The target was an HTH ArsR-type domain-containing protein, a member of a helix-turn-helix family of DNA-binding proteins.

Target sequence: MPANALDMTFKALADPTRRAILARLALGETSVQELAKPFAMSLPAVSQHLKVLETAGLVTRGRAAQWRPCRLEPKALKEATEWLDQYRQFWEQSFGKLDLYLKDIQAKETDT

The starting design was a minibinder of 81 residues: SEFSAAEVERGQRILKKIRALDKAIAEKPDEESLKLFEEILEDYELGKKLMSPVDPEAGVDFFLFRIHASLILIEYEMNNQ

The site was largely helical. In the starting complex, the binder's first and second helices lay against target residues including Phe95, Leu98, Tyr101 and Leu102. Its third helix ran past the target's Trp91, Leu84 and Thr81 to a nonpolar patch around Leu22, Ala23 and Ala26. Nothing was tested at the bench: all structures and effects on binding were computed predictions. Each variant carried one edit to the baseline, the best design up to that point.

## Variant 1: Ser1→Ala

Ser1, at the binder's amino terminus, rested against the target's Ile105. Removing its hydroxyl was predicted to leave binding essentially unchanged, and the baseline stood. Ala1 made no persistent contact with the target, which suggested that this terminal contact had contributed little.

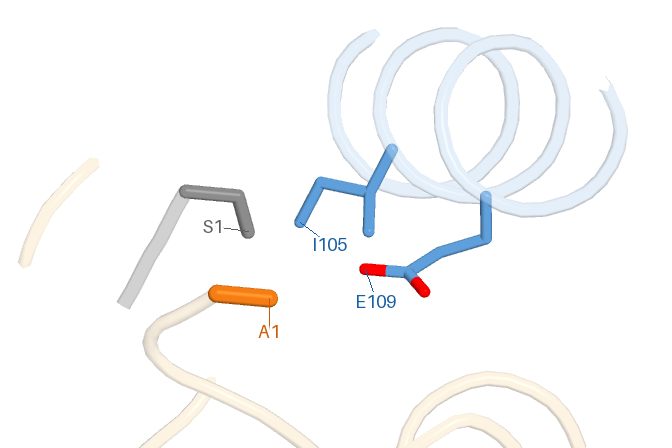
Ser1→Ala, with the old side chain in gray, the new one in orange, and target residues Ile105 and Glu109 in blue. Throughout, dashed lines are the polar contacts of just the one model drawn; the text goes by what most predictions agree on, which may be fewer bonds.

## Variant 2: Leu71→Phe

Leu71, in the binder's third helix, sat among the target's Leu13, Ala80 and Thr81. Phenylalanine here was predicted to impair binding and was not kept. The ring retained those neighbors and also reached target Leu77. The added contact brought no net benefit, perhaps because a rigid aromatic group fitted this space less well than leucine.

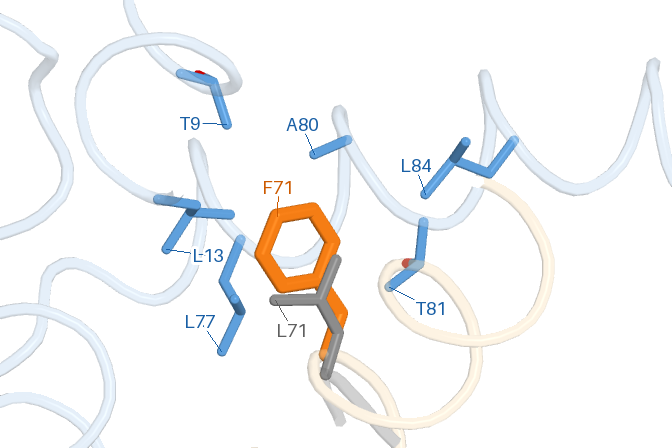
Leu71→Phe among target residues Leu13, Leu77, Ala80, Thr81 and Leu84.

## Variant 3: Gln81→Val

The binder's carboxy-terminal residue, Gln81, lay against target Leu27. Changing it to valine gave a predicted loss, so glutamine stayed. Val81 had no lasting target contact; elsewhere, binder Glu75 met target Lys78 and binder Leu50 left target Leu102. The short, branched side chain may have lacked the necessary reach.

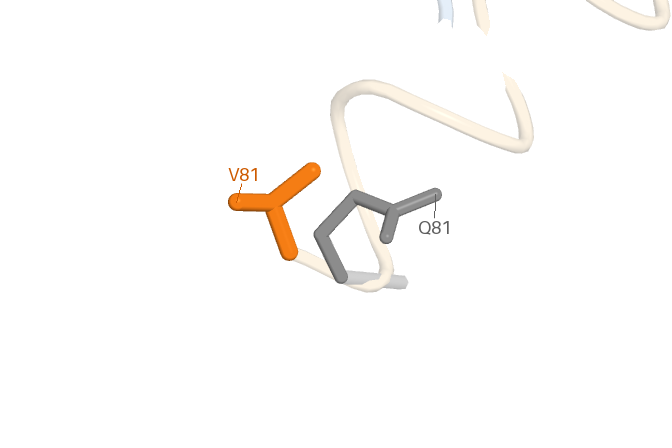
Gln81→Val, with the old binder overlaid on the new pose and no target residue near enough to draw.

## Variant 4: Pro53→Thr

Pro53, in the binder's second helix, contacted the target's Tyr101. With threonine in its place the modelled interface improved, and this variant became the baseline. Thr53 only grazed Tyr101, while binder His68 gained contact with target Thr81 and binder Arg19 stopped packing against target Asp99. These contacts did not clearly explain the gain, although removing proline may have relaxed the helix.

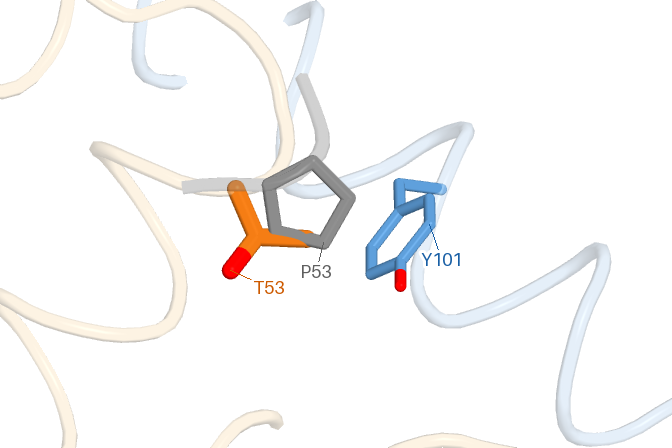
Pro53→Thr beside target Tyr101, with the old binder overlaid on the new pose.

## Variant 5: Phe65→Leu

Phe65, in the binder's third helix, nestled against the target's Trp91 and Phe95. Substituting leucine produced a large predicted loss, and the edit was dropped. Leu65 held no stable target contact, the binder shifted, and binder Asp22 lost a hydrogen bond to Trp91. The broad phenyl ring probably anchored an aromatic cluster that leucine, though also hydrophobic, could not span.

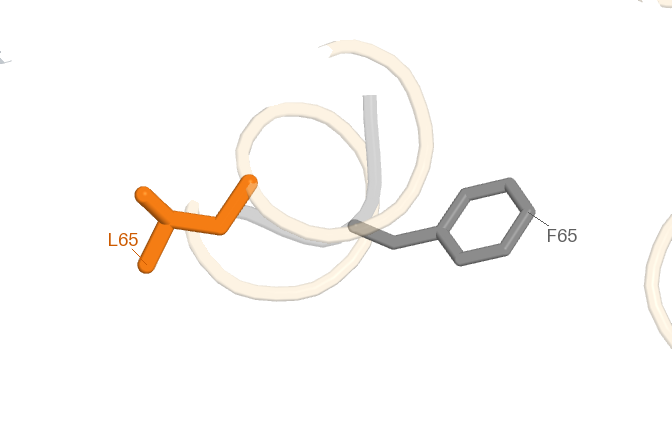
Phe65→Leu, with the old binder superimposed on the new pose and no target residue within drawing distance.

## Variant 6: Ile25→Lys

Ile25, in the binder's first helix, made only glancing contact with target Arg88. The predicted effect of lysine was strongly negative, leaving the baseline in place. Lys25 formed a salt bridge with target Asp85 but also brought its positive charge close to Arg88. That repulsion, or the loss of isoleucine's packing within the binder, may have outweighed the new pairing.

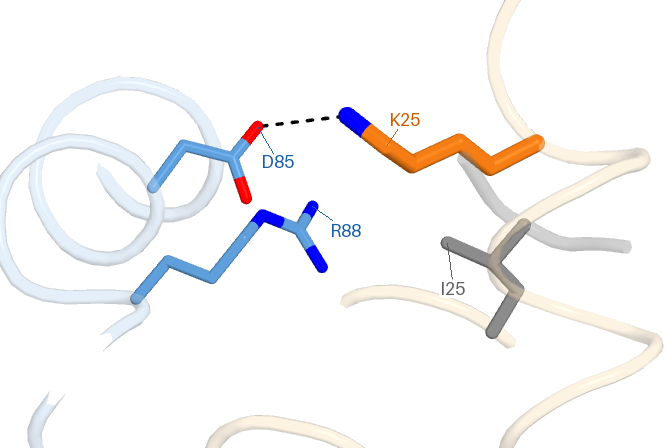
Ile25→Lys near target residues Asp85 and Arg88.

## Variant 7: His68→Lys

From the third helix, binder His68 touched the target's Thr81, Leu84 and Trp91. Lysine was expected to hurt binding and was not adopted. It preserved those contacts and added a salt bridge to target Asp85, but binder Leu71 left target Ala80, and binder Ile74 left target Leu22 and Ala23. Accommodating lysine seemed to loosen the packing farther along the helix.

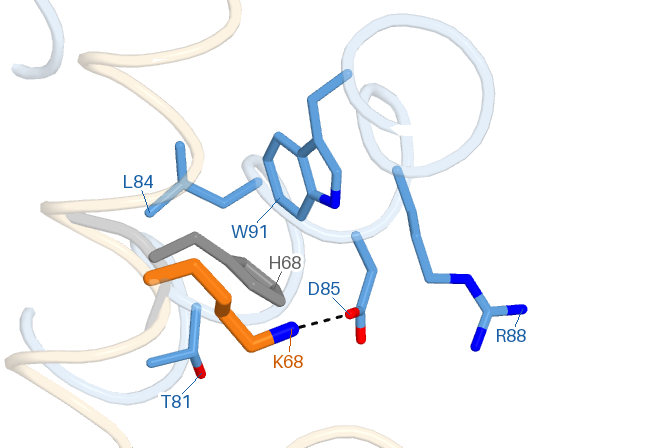
His68→Lys with target residues Thr81, Leu84, Asp85, Arg88 and Trp91.

## Variant 8: Asp22→Asn

Asp22, in the binder's first helix, formed a salt bridge and a backbone hydrogen bond with target Arg88, hydrogen-bonded to target Trp91, and lay against the like-charged target Glu92. Asparagine had no appreciable predicted effect, so aspartate remained. Asn22 merely brushed the target's Glu92 and Phe95. Relief from repulsion may have offset the lost polar bonds.

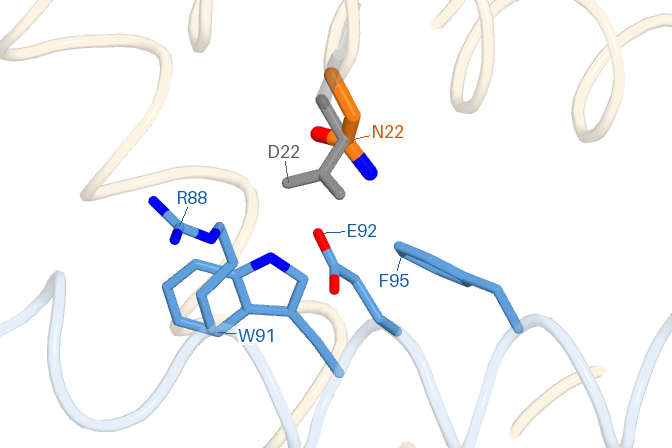
Asp22→Asn with target residues Arg88, Trp91, Glu92 and Phe95.

## Variant 9: Ile67→Pro

Ile67, within the binder's third helix, leaned on the target's Leu13, Arg19 and Leu84. The modelled interface deteriorated with proline, and the edit was discarded. Pro67 scarcely reached Leu84, and binder Ile74 parted from target Ala23 and Ala26. Proline offered less nonpolar reach and, lacking a backbone amide hydrogen, probably disturbed the helix too.

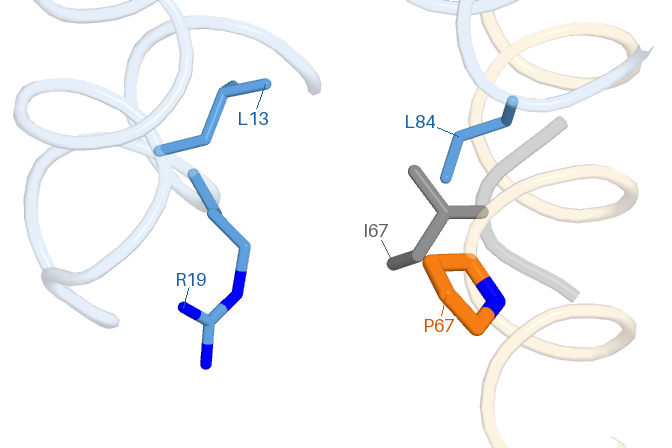
Ile67→Pro near target residues Leu13, Arg19 and Leu84.

## Variant 10: Asp61→Ile

Early in the third helix, binder Asp61 contacted the target's Phe90, Trp91 and Ser94 and hydrogen-bonded to the serine. Predicted binding was about the same with isoleucine, and the baseline was retained. Ile61 kept the packing without the hydrogen bond, while binder Asp55 traded its salt bridge with target Lys97 for a hydrogen bond to Ser94. These changes may have roughly cancelled.

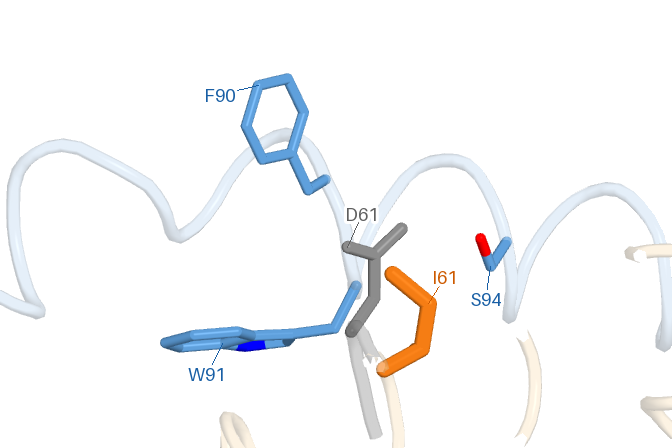
Asp61→Ile beside target residues Phe90, Trp91 and Ser94.

## Variant 11: Asp55→Asn

Asp55, in the loop between the binder's second and third helices, formed a salt bridge with target Lys97. The change to asparagine was predicted to be neutral and was not carried forward. Asn55 kept only marginal contact with Lys97, suggesting that the bridge was worth little, as is common for ion pairs exposed to water.

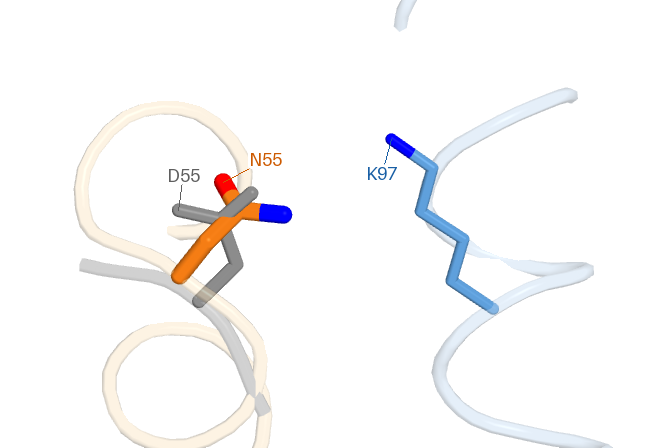
Asp55→Asn next to target Lys97.

## Variant 12: Leu15→Val

Leu15, in the binder's first helix, pressed against the target's Phe95, Leu98 and Asp99. Shortening it to valine was predicted to impair binding, so leucine stayed. Val15 still met Leu98 and Asp99 but no longer reached Phe95. That gap was the likely cause, possibly compounded by valine's lower preference for helices.

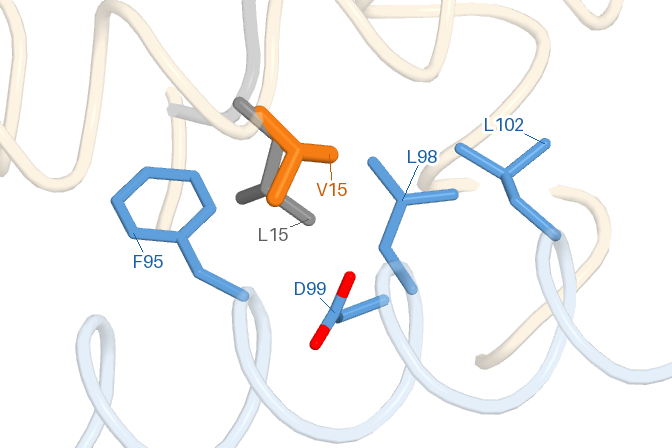
Leu15→Val among target residues Phe95, Leu98, Asp99 and Leu102.

## Variant 13: Asp61→Asn

This edit removed the charge of binder Asp61, which adjoined the target's Phe90, Trp91 and Ser94. The modelled interface was neither better nor worse, and the baseline held. Asn61 packed against both aromatic residues, kept the hydrogen bond to Ser94 and added one to the Phe90 backbone. A negative charge therefore appeared dispensable here.

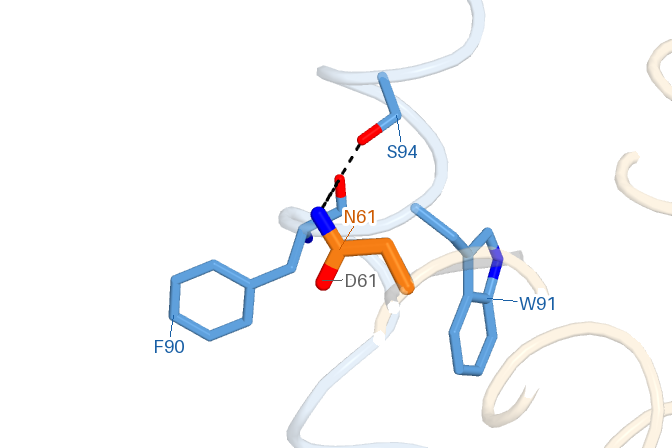
Asp61→Asn with target residues Phe90, Trp91 and Ser94.

## Variant 14: Ala26→Lys

The binder's Ala26, in its first helix, lay just within reach of target Arg88. Lysine gave a predicted gain and joined Thr53 in the baseline. Lys26 ran alongside Arg88 and formed a salt bridge with target Glu92. Unlike lysine at the neighboring binder position 25, it apparently could use its long chain for packing while directing its charge away from the arginine.

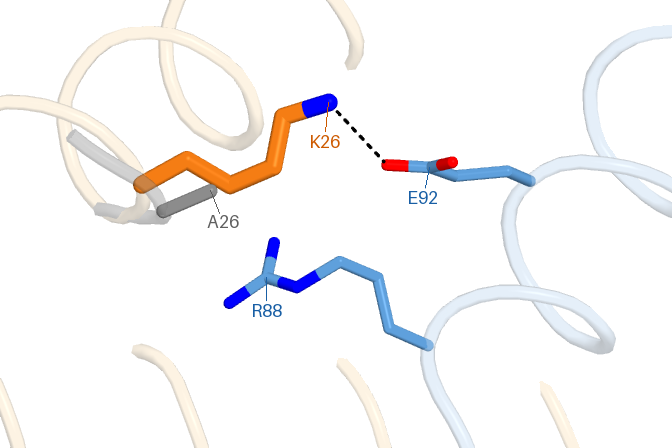
Binder edit Ala26→Lys with target residues Arg88 and Glu92.

## Variant 15: Ile74→Val

Ile74, in the binder's third helix, covered the target's Leu22, Ala23 and Leu77. Trimming it to valine had a negative predicted effect, and isoleucine was retained. Val74 touched target Ala26 instead, and binder Leu71 lost contact with Leu77. The extra carbon of isoleucine probably helped fill this nonpolar patch.

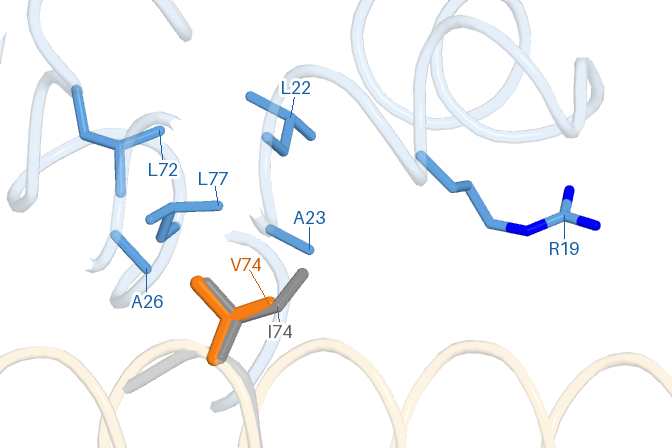
Ile74→Val among target residues Leu22, Ala23, Ala26 and Leu77.

## Variant 16: Asp61→Glu

Binder Asp61, still against the target's Phe90, Trp91 and Ser94, was lengthened by a methylene group. The edit was expected to hurt binding and was set aside. Glu61 kept the aromatic contacts and the hydrogen bond to Ser94 but no longer packed against that serine. Asparagine had lost the same packing without penalty, so the longer, more flexible chain was a likelier cause.

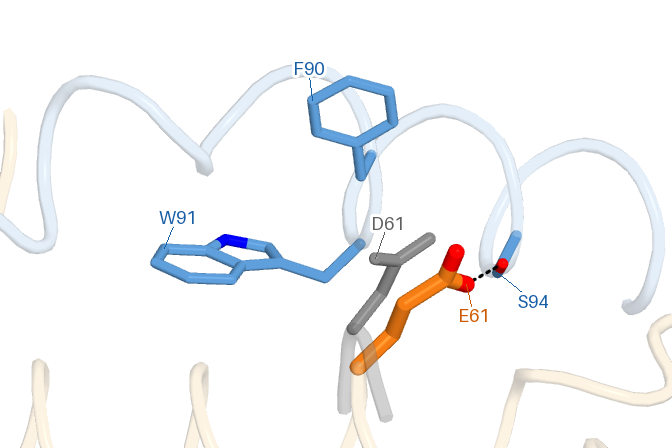
Asp61→Glu near target residues Phe90, Trp91 and Ser94.

## Variant 17: Met78→Phe

Near the end of the third helix, binder Met78 lay on the target's Ala26, Leu72 and Pro74. Phenylalanine was predicted to improve binding and entered the baseline. Phe78 had the same partners, while binder Ile67 moved from target Leu13 to target Arg19 and binder Leu71 left target Ala80. The contacts alone did not explain the gain, but a flat, rigid ring may have covered this surface better than flexible methionine.

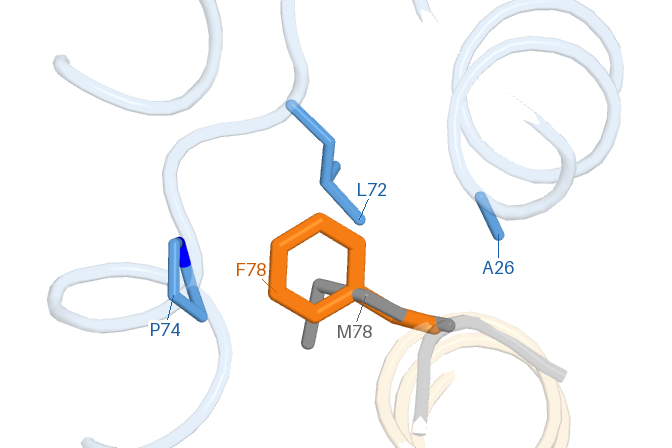
Met78→Phe with target residues Ala26, Leu72 and Pro74.

## Variant 18: Asp61→Asn

Asparagine again replaced binder Asp61 beside the target's Phe90, Trp91 and Ser94, now in a binder carrying Lys26 and Phe78. Predicted binding hardly moved, and aspartate was kept. As before, Asn61 hydrogen-bonded to Ser94 and the Phe90 backbone, supporting the inference that size mattered more than charge at this position.

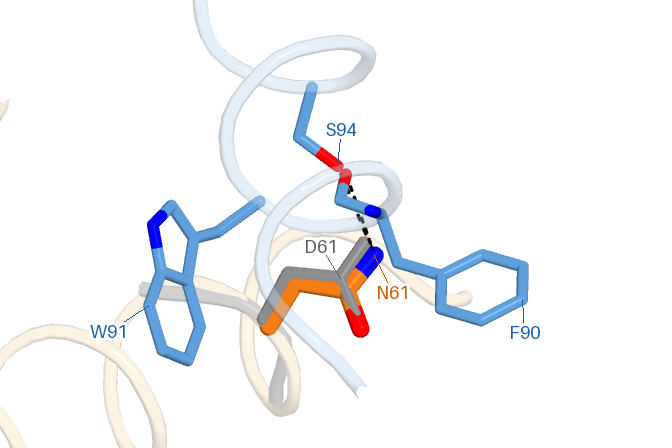
Asp61→Asn alongside target residues Phe90, Trp91 and Ser94.

## The best design

The best design was variant 17, which combined Pro53→Thr, Ala26→Lys and Met78→Phe. It showed a large predicted gain over the start, and its interface was modelled with confidence.

Final sequence: SEFSAAEVERGQRILKKIRALDKAIKEKPDEESLKLFEEILEDYELGKKLMSTVDPEAGVDFFLFRIHASLILIEYEFNNQ

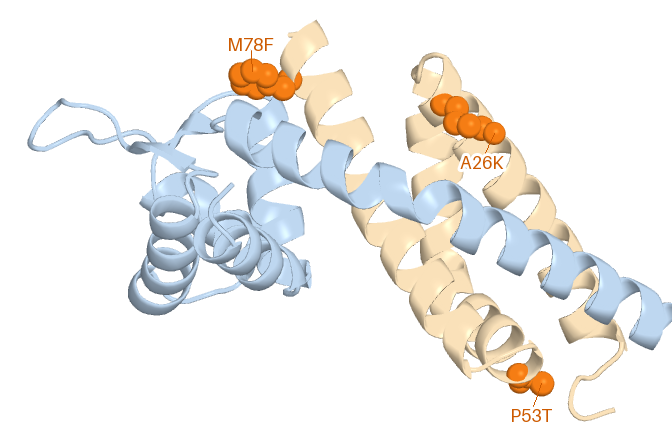
The whole final complex, with the target in pale blue, the binder in pale orange, and side chains that differ from the start as orange spheres.

## What the predictions favored

The predictions favored a binder with closely fitted hydrophobic side chains. The target's Trp91 and Phe95 called for an aromatic ring at binder position 65, supported by a leucine at 15 long enough to reach Phe95. Along the third helix, the preferred binder residues were Ile67 and His68 against target Leu84, Leu71 against target Leu13 and Thr81, Ile74 against target Leu22 and Ala23, and Phe78 over target Ala26, Leu72 and Pro74.

At the margins, the models preferred lysine at binder position 26, paired with target Glu92, and threonine over proline at 53. Binder positions 22 and 55 tolerated loss of their charge, and 61 accepted aspartate, asparagine or isoleucine.

The binder changes to avoid, according to the predictions, were smaller side chains at 15, 65 and 74, a bulky ring at 71, proline at 67, glutamate at 61 and valine at 81. Lysine at 25 or 68 was also disfavored despite reaching target Asp85, so a new salt bridge was expected to help only where it suited the neighboring charges and preserved the main packing.